User: The target is UPF0284 protein YN1551_0030 from Saccharolobus islandicus.

Target sequence: MIKEYYGAETFILNKDFAYILVIGTTDVSLIPGLTIAGATPELTHFTPAADAEYVLLGKCKSINTIPVSPTGIPTPALLTRASLSFINPLKIVVNAGSRILPKIPYIDLQGEPGKDIRKQALSMEKVNNIMENSIKLGEELSNEYELIMIGESIPAGTTTAMATLLALGYDAMDKVSSASPDNPKELKRKVVEEALRNLPTDSLQRLAKVSDPVLLGVAGTSLGFKGKILLAGGTQMTAAAAIINEFDKNKLKDITIGTTKWIVEDKFADMLSLAKQVGVKVLASMLDLSISAYEGIRAYEKGYVKEGVGAGGSAIMALVRGVSNNTLVRKIDELYSELVGSNNLHI

Starting nanobody, numbered sequentially along its chain: QVQLVETGGGLVQPGGSLRLSCTASGFTFSDYAMNWVRQAPGKGLEWLSGISYSGGSTSYADSVKGRFTISRDNAKNTLYLQMNSLQPDDTAVYFCARETGYWSDYYFDYWGQGTQVTVSS

Predicted structure:
């Protein structure tokens, strides 16, 4: 049920851990191919708050609707909540720079929402705030934990991840994933090519120009933490690992990316090439959703969504503790049924 | 290459009906949720209806609910829109569009060239 790459091992994951969910927004998410009628252009800014609320509460407080697309495809936060329900770790929400704040307790890194990377994503002041405060958080967590799992929620985070990897010198063009089964690469390429014009020579200044607050928050928390780290996410976590490696070459030996099979098997991306270039170990959950009773859940097997909010890493954590695939899918279906079957919302 | 081709538009009297078709090629049609969107003269895009990859789930904008029915035939790689009780303000170019994205940030990565529907006496 778990595939291991580049020397990754599962035996260290059966320890008590804290789950750290780093949230933020970037204006890159407002660069759509097309808008849809009847939707507000700003709904994407609510995603991190809604995901965080759903993981912690099993419901959203920041949106009037349920976190499910019009065609029935749910947030990956549902997968994360299902997996974590068998473990019940301490869950900490970290605001790195979200335009919409969640209506639950969170740690604030004193960052800002990312701006359009074609101009300047973050001020150096806010980059320094995020890095300093996330490093402190990691140091504090070291007093209580030998293991942490770090997830992310940031719309358009794969585009900023590609820009970040390229800005740090990695061969990342067209290698990041997409929520689309086919991965529409042309728009991502154009945005990133423009962002990479006139890069500063200093690494931290490059990150201020083209990254996002969540990548910085994940990297800084990791740099400060003294134990083992599971970076729970997809190709965005290769960008986080690249930032970590830029500032501490010895840190990656303690870091593993925990992801989904849909990320590592994606024919339109190359997460394993990115991980190899960066020098980070990978575990992939082989969770099989084809046995779900719900079409919206089975859509993940078609390559929709693929990863987010720590879905792969949380499934890995449940699987190493002996939770079966059937048990996970029954819980996923239970949460999905509760979410869509009892609500009063029009879809 | 991904192609979406709409047919079935034309002139119809108020109260009339039309059935639009959208033929897909260049991708595995049964893997994708599909949508209908329209653009009236001088106005922006208006989402009308969506259908899941298998056809098991559908959704409608309030403006067309009860009058329009979305369907698909995956064996024929074809999306349909049955439009009943048409009125002059339904006059628009109608597009089929392939859905992609996240639950809060879905968008349409490929569009047809559109088919004109004109409702007039």
């Amino acid at each position: 049920m778990i595939k291991e790459y580049y020397g990754a091992e599962t035996f260290i994951l059966n320890k008590d851990f804290a789950y750290i969910l780093v949230i933020g927004t970037t204006d890159v998410s407002l660069i759509p191919g097309l808008t849809i009628a009847g939707a507000t252009p700003e709904l994407t800014h609510f995603t991190p708050a809604a995901d965080a609320e759903y993981v912690l509460l099993g419901k959203c407080k920041s949106i009037n609707t349920i976190p499910v697309s019009p065609t029935g495809i749910p947030t990956p936060a549902l997968l994360t909540r299902a997996s974590l329900s068998f473990i019940n770790p301490l869950k900490i929400v970290v605001n790195a720079g979200s335009r919409i704040l969640p209506k639950i307790p969170y740690i604030d890194l004193q960052g800002e929402p990312g701006k359009d990377i074609r101009k300047q994503a973050l001020s150096m002041e806010k980059v320094n705030n995020i890095m300093e405060n996330s490093i402190k958080l990691g140091e504090e967590l070291s007093n209580e934990y030998e293991l942490i799992m770090i997830g992310e929620s940031i719309p358009a985070g794969t585009t900023t991840a590609m820009a970040t990897l390229l800005a740090l010198g990695y061969d990342a063009m067209d290698k990041v994933s997409s929520a689309s089964p086919d991965n529409p690469k042309e728009l991502k390429r154009k945005v990133v090519e423009e962002a990479l014009r006139n890069l500063p020579t200093d690494s931290l200044q490059r990150l201020a120009k083209v990254s996002d607050p969540v990548l910085l928050g994940v990297a800084g928390t990791s740099l400060g933490f003294k134990g083992k780290i599971l970076l729970a996410g997809g190709t965005q976590m290769t960008a986080a690992a690249a930032i970590i490696n830029e500032f501490d070459k010895n840190k990656l030996k303690d870091i593993t990316i925990g992801t989904t099979k849909w990320i590592v098997e994606d024919k339109f991306a190359d997460m394993l090439s990115l991980a190899k270039q960066v020098g980070v170990k990978v575990l992939a959950s082989m969770l099989d959703l084809s046995i779900s009773a719900y079409e919206g859940i089975r859509a993940y097997e078609k390559g929709y969504v693929k990863e987010g909010v720590g879905a792969g890493g949380s499934a890995i954590m449940a699987l190493v503790r002996g939770v079966s695939n059937n048990t996970l899918v029954r819980k996923i279906d239970e949460l999905y049924s509760e979410l869509v079957g009892s609500n009063n919302l029009h879809i | 290459q991904v192609q979406l081709v709409e047919t079935g538009g034309g002139l119809v009297q108020p109260g009339g009906s039309l059935r639009l078709s959208c033929t897909a090629s260049g991708f595995t049609f049964s893997d994708y949720a599909m949508n209908w969107v329209r653009q009236a003269p001088g106005k922006g895009l208006e989402w009308l209806s969506g259908i899941s990859y298998s056809g098991g789930s559908t959704s409608y904008a309030d403006s067309v609910k009860g009058r329009f029915t979305i369907s698909r035939d995956n064996a024929k790689n074809t999306l349909y829109l049955q439009m009943n009780s048409l009125q002059p303000d339904d006059t628009a170019v109608y597009f089929c569009a392939r859905e992609t994205g996240y639950w809060s940030d879905y968008y349409f990565d490929y569009w047809g060239q559109g088919t004109q529907v004109t409702v007039s006496s």

Reply: Every binding outcome here is computed from predicted structures, not measured.

User: What does the first step, Thr100Ser + Tyr106Thr + Tyr107Pro, do?

Reply: In the binder's CDR3, Thr100 rests against target Ser180, Tyr106 against Ile36 and Pro70, and Tyr107 grazes Leu34 and Pro184. Predicted affinity is higher, making this the running best. Ser100 and binder Asp109 now hydrogen-bond to target Ser180, while positions 106 and 107 touch little. Shedding two rings may let the loop settle, though no change is isolated.

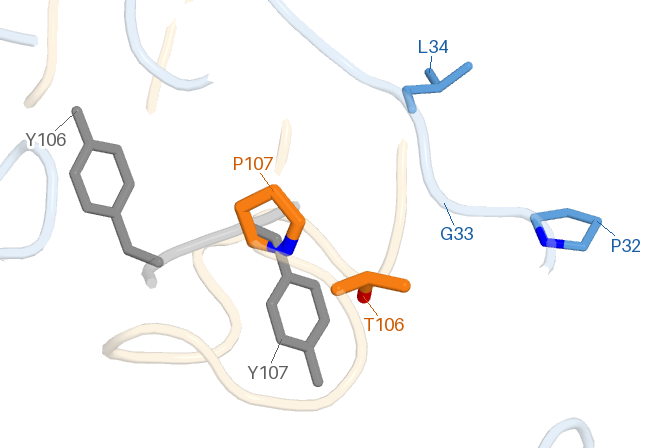
Tyr106Thr + Tyr107Pro near target Pro32 and Leu34 (blue), with old side chains (gray) overlaid on the new pose and its side chains (orange). Here and below, any dashes link polar atoms that lie close in one sampled model; the text follows the consensus of the predictions, so the two can differ.

User: What about reverting with Pro107Tyr?

Reply: Pro107 has no lasting contact. The change is predicted to be neutral, so proline stays. The pose shifts and tyrosine reaches target Leu34 and Thr35, perhaps offset by binder Asp109 losing its hydrogen bond.

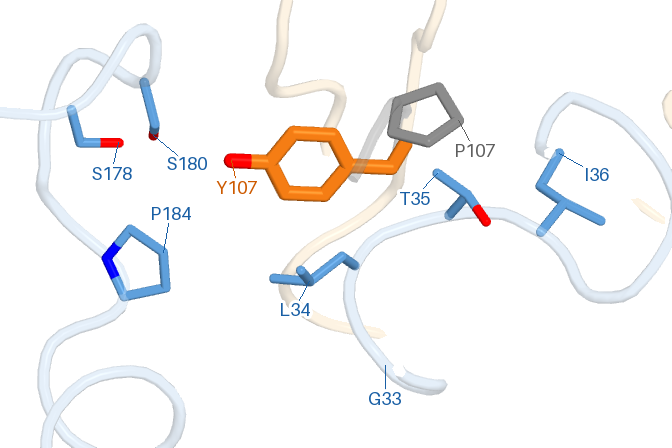
Pro107Tyr near target Leu34 and Thr35.

User: And Ser100Pro + Thr106Ser + Pro107Tyr?

Reply: Ser100 pairs backbones with target Ser180, Thr106 brushes Pro32 and Gly33, and Pro107 is free. This ranks far worse, with no reliable placement. Proline lacks a backbone NH and could disrupt that pairing, but the three changes come together.

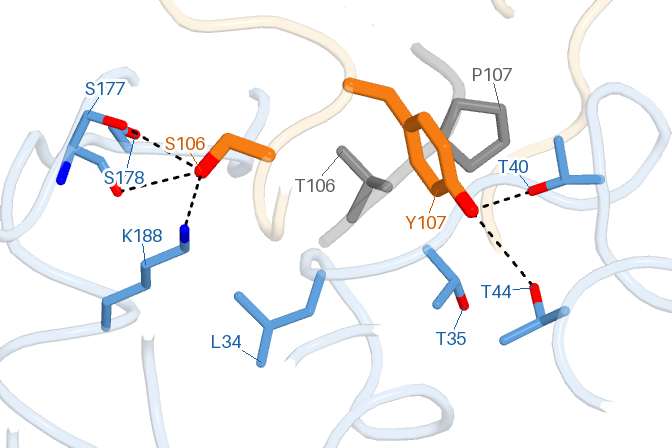
Thr106Ser + Pro107Tyr with target Leu34, Thr40 and Ser178.

User: How does Ser100Ala + Ser104Gly + Pro107Arg fare?

Reply: Ser100 has its backbone bond, Ser104 skims target Ala156 and Ala179, and Pro107 lacks a partner. Predicted binding is about the same, and nothing is kept. Alanine still meets target Ser180, while glycine and arginine find no steady contact, suggesting little is gained or lost.

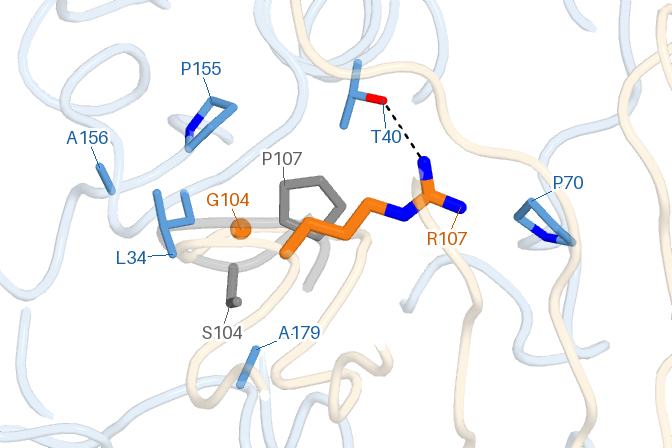
Ser104Gly + Pro107Arg with target Leu34, Ala156 and Ala179.

User: What about Thr106Lys + Pro107Tyr?

Reply: Of the two, only Thr106 reaches the target, lightly, at Pro32 and Gly33. Predicted affinity is lower. Lysine lies against target Thr40 and tyrosine holds nothing; the contacts do not explain the drop.

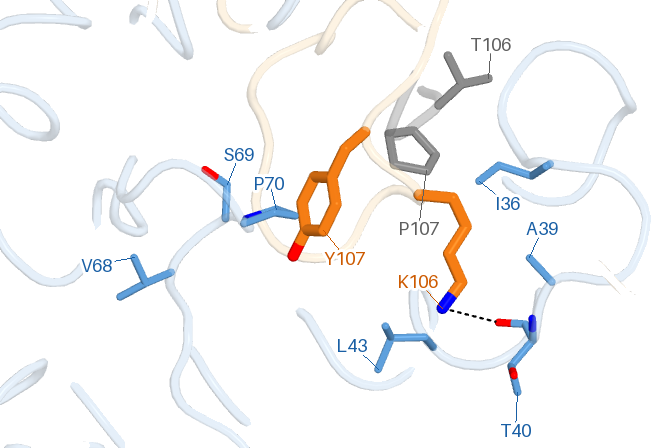
Thr106Lys + Pro107Tyr, overlaid, near target Thr40 and Pro70.

User: And Gly101Tyr + Pro107Leu?

Reply: Gly101 in CDR3 grazes target Ala179 and Tyr304, while Pro107 is unengaged. The pair is predicted to destabilize the complex. The pose shifts, with tyrosine on target Phe268, Gly303 and Lys306 and leucine on Pro70. Binder Tyr32 loses target Pro181 and Asp182, which may outweigh the new packing.

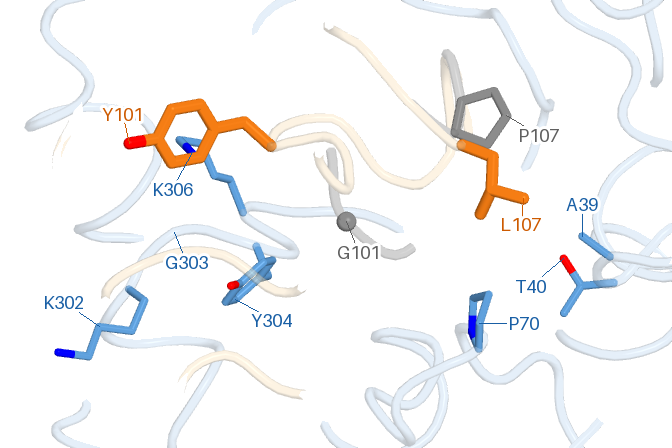
Gly101Tyr + Pro107Leu, overlaid, near target Pro70, Gly303 and Lys306.

User: What happens with Ser59Tyr + Tyr102Trp?

Reply: Ser59 in CDR2 hydrogen-bonds to the target's Pro70 backbone; Tyr102 in CDR3 contacts Thr47, Pro67, Val68 and Thr75. Predicted binding is stronger, and both carry forward. Tyr59 bonds to target Thr71's backbone and leans on Thr71 and Leu345, while Trp102 meets Ser69. Larger aromatics may cover this target loop better, though either could be responsible.

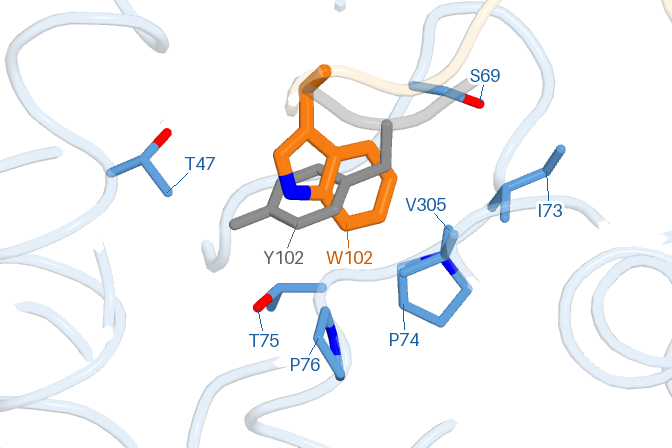
Tyr102Trp near target Ser69 and Thr75.

User: What does Gly101Tyr do alone?

Reply: Gly101 lightly touches target Ala179, Ser180 and Tyr304. The change is predicted to be strongly deleterious. No dependable pose emerges; the loop may need glycine's small size or flexibility.

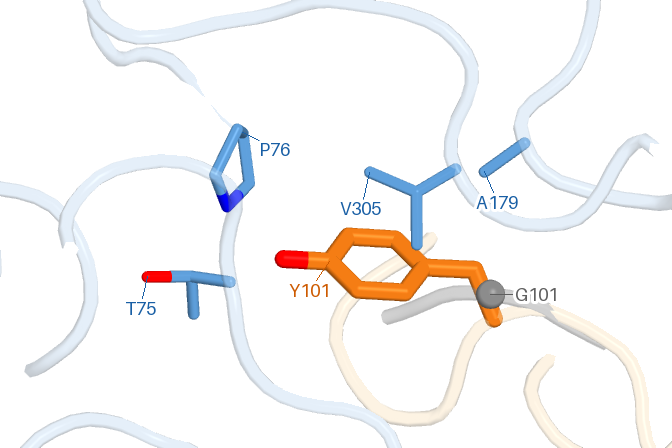
Gly101Tyr with target Ala179 and Val305.

User: And Ala33Tyr + Ser52Lys?

Reply: Ala33 in CDR1 sits against target Thr71 and bonds through its backbone to Tyr304; Ser52 in CDR2 hydrogen-bonds to Glu295. Predicted binding is far weaker, with no trustworthy placement. Although lysine could complement glutamate, one or both replacements are probably too bulky.

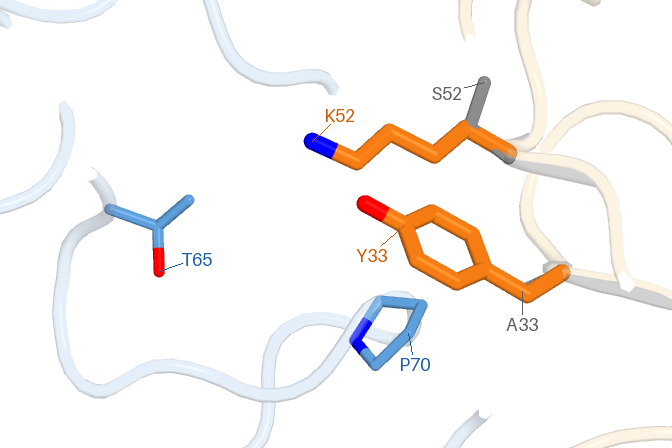
Ala33Tyr + Ser52Lys, overlaid, with target Thr65 and Pro70.

User: How about Ser104Asp + Asp105Thr?

Reply: Both CDR3 residues only skim the target, Ser104 at Ala179 and Asp105 at Pro32, Ala156 and Thr159. The pair is predicted to stabilize the complex and joins the running best. Asp104 forms a salt bridge with target Lys188 and hydrogen bonds to Thr158 and Ala179's backbone; Thr105 brushes Leu34. Moving the negative charge along by one position plausibly gives it partners.

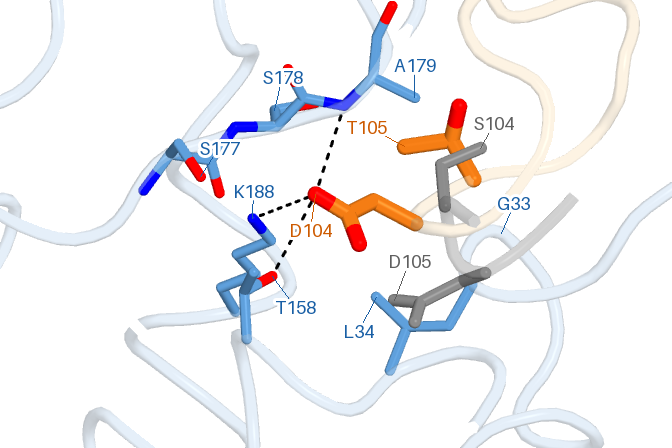
Ser104Asp + Asp105Thr near target Thr158, Ala179 and Lys188.

User: What does Ser52Thr + Trp103Arg do?

Reply: Ser52 bonds to target Glu295. Trp103 in CDR3 nestles among target Thr47, Thr75, Pro76 and Val305, pairing backbones with Ala156. The design ranks about level and is not kept. Both hydrogen bonds survive, and arginine forms salt bridges with target Asp51 and Glu152, perhaps compensating for lost aromatic packing.

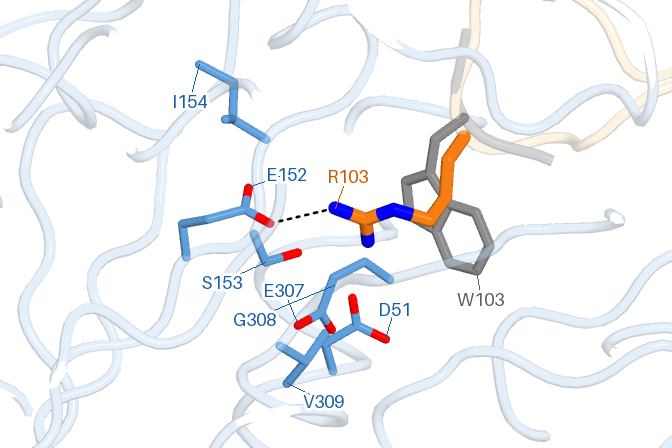
Trp103Arg near target Asp51 and Glu152.

User: And Thr106Gly?

Reply: Thr106 now rests on target Thr35. Predicted affinity is essentially unchanged, so the running best stands. Glycine makes no steady contact, but binder framework residues Leu45 and Trp47 gain backbone bonds to target Ala37. Losses elsewhere, including Asp104's bond to target Thr158, may cancel that.

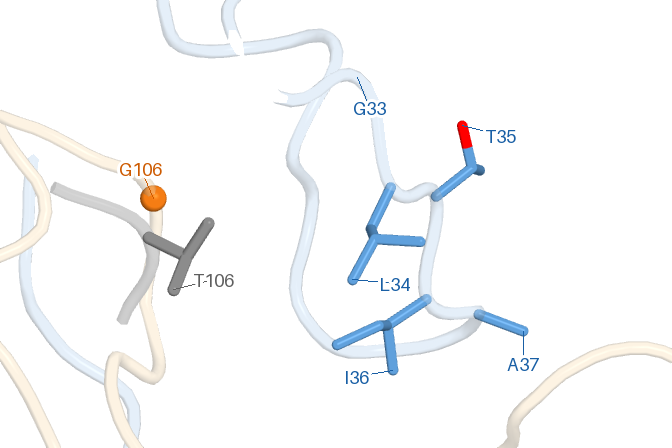
Thr106Gly near target Thr35 and Ala37.

User: What about Gly101Phe?

Reply: Gly101 still grazes target Ala179, Ser180 and Tyr304. This probably ranks worse. The ring reaches target Ile73, Ala179 and Val305, but binder Asp104 and Thr106 each lose a contact, suggesting that bulk displaces the loop.

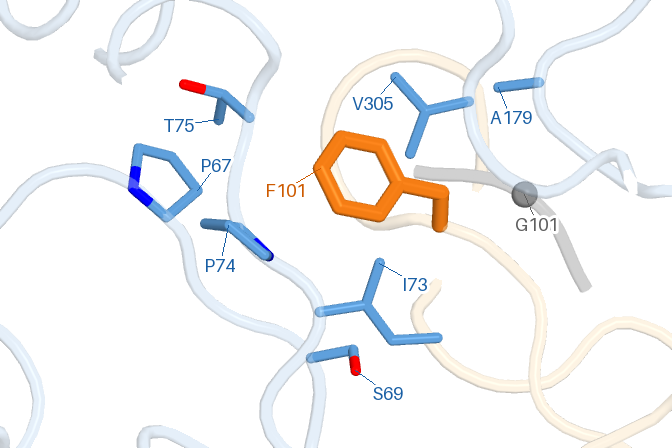
Gly101Phe near target Ile73, Ala179 and Val305.

User: How does Ser52Thr + Thr106Gly fare?

Reply: Ser52 engages target Glu295, and Thr106 touches target Thr35. The combination is predicted to be slightly beneficial and is kept. Thr52 retains the bond, binder Tyr53 and Ser54 add Glu295 contacts as binder Ser57 lets go, and framework Leu45 pairs backbones with target Ala37. Glycine may let the framework approach, though it is predicted to be neutral alone.

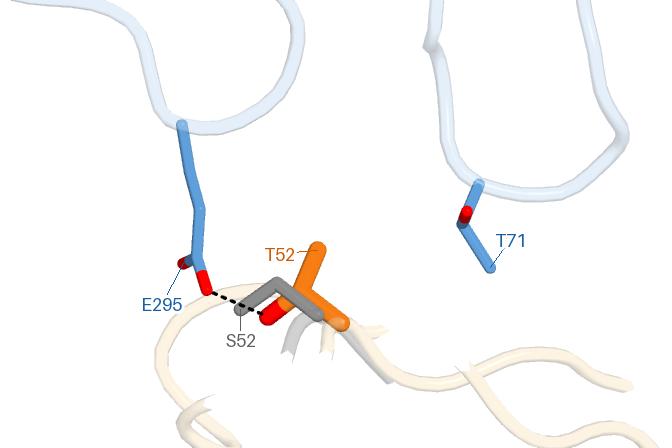
Ser52Thr near target Thr71 and Glu295.

User: And Glu99Tyr + Phe108Met?

Reply: In CDR3, Glu99 hydrogen-bonds to target Ser69, Thr71 and, through its backbone, Tyr304; Phe108 covers Ile36 and Pro70. Predicted affinity is far lower, and no convincing pose remains. Losing the polar anchor, the aromatic packing or both could explain it.

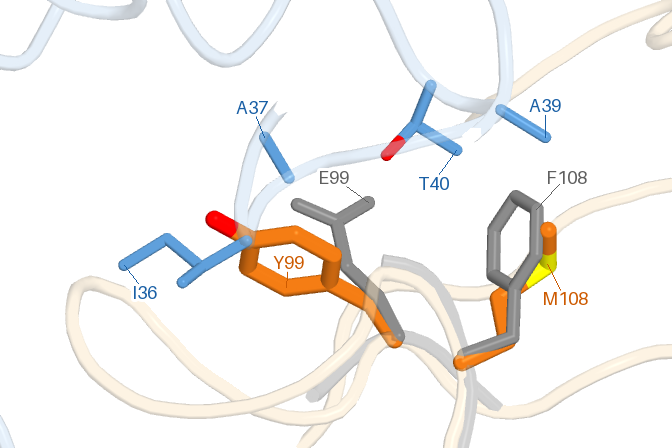
Glu99Tyr + Phe108Met, overlaid, with target Ile36 and Ala39.

User: Which design is best overall, and what does this target want?

Reply: The design reached with Ser52Thr + Thr106Gly ranks far better than the start, with moderate confidence in its predicted interface: QVQLVETGGGLVQPGGSLRLSCTASGFTFSDYAMNWVRQAPGKGLEWLSGITYSGGSTYYADSVKGRFTISRDNAKNTLYLQMNSLQPDDTAVYFCARESGWWDTGPFDYWGQGTQVTVSS

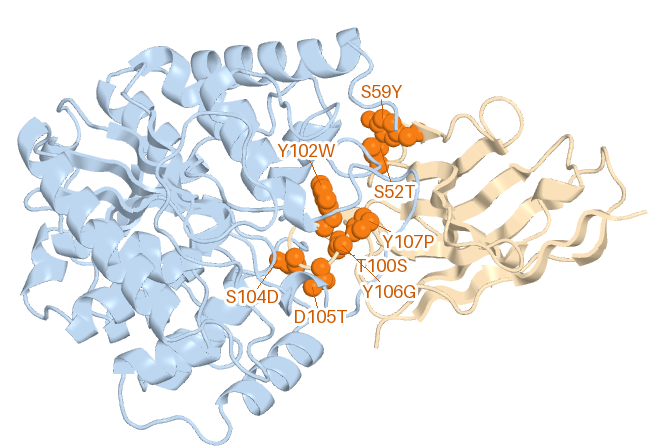
The final complex, with the target pale blue, the binder pale orange and changed side chains as orange spheres.

The predictions favor surrounding the target's Pro67 to Pro76 stretch with binder Glu99 and aromatics at 59, 102 and 103, although arginine appears tolerated at 103. Binder Phe108 and framework Leu45, Trp47 and Trp111 supply hydrophobic cover around target Ile36.

They also favor small hydroxyl residues at 52 and 54 for target Glu295, Asp31 for target Lys302, Tyr32 and Arg98 for target Asp182, and Asp104 beside target Ser178 and Ala179. Binder position 106 appears to suit small residues, and 101 glycine.

They disfavor aromatics at 101 and, judging only from combined changes, proline at 100, bulk at 33 and 52, and replacing Glu99 and Phe108 together.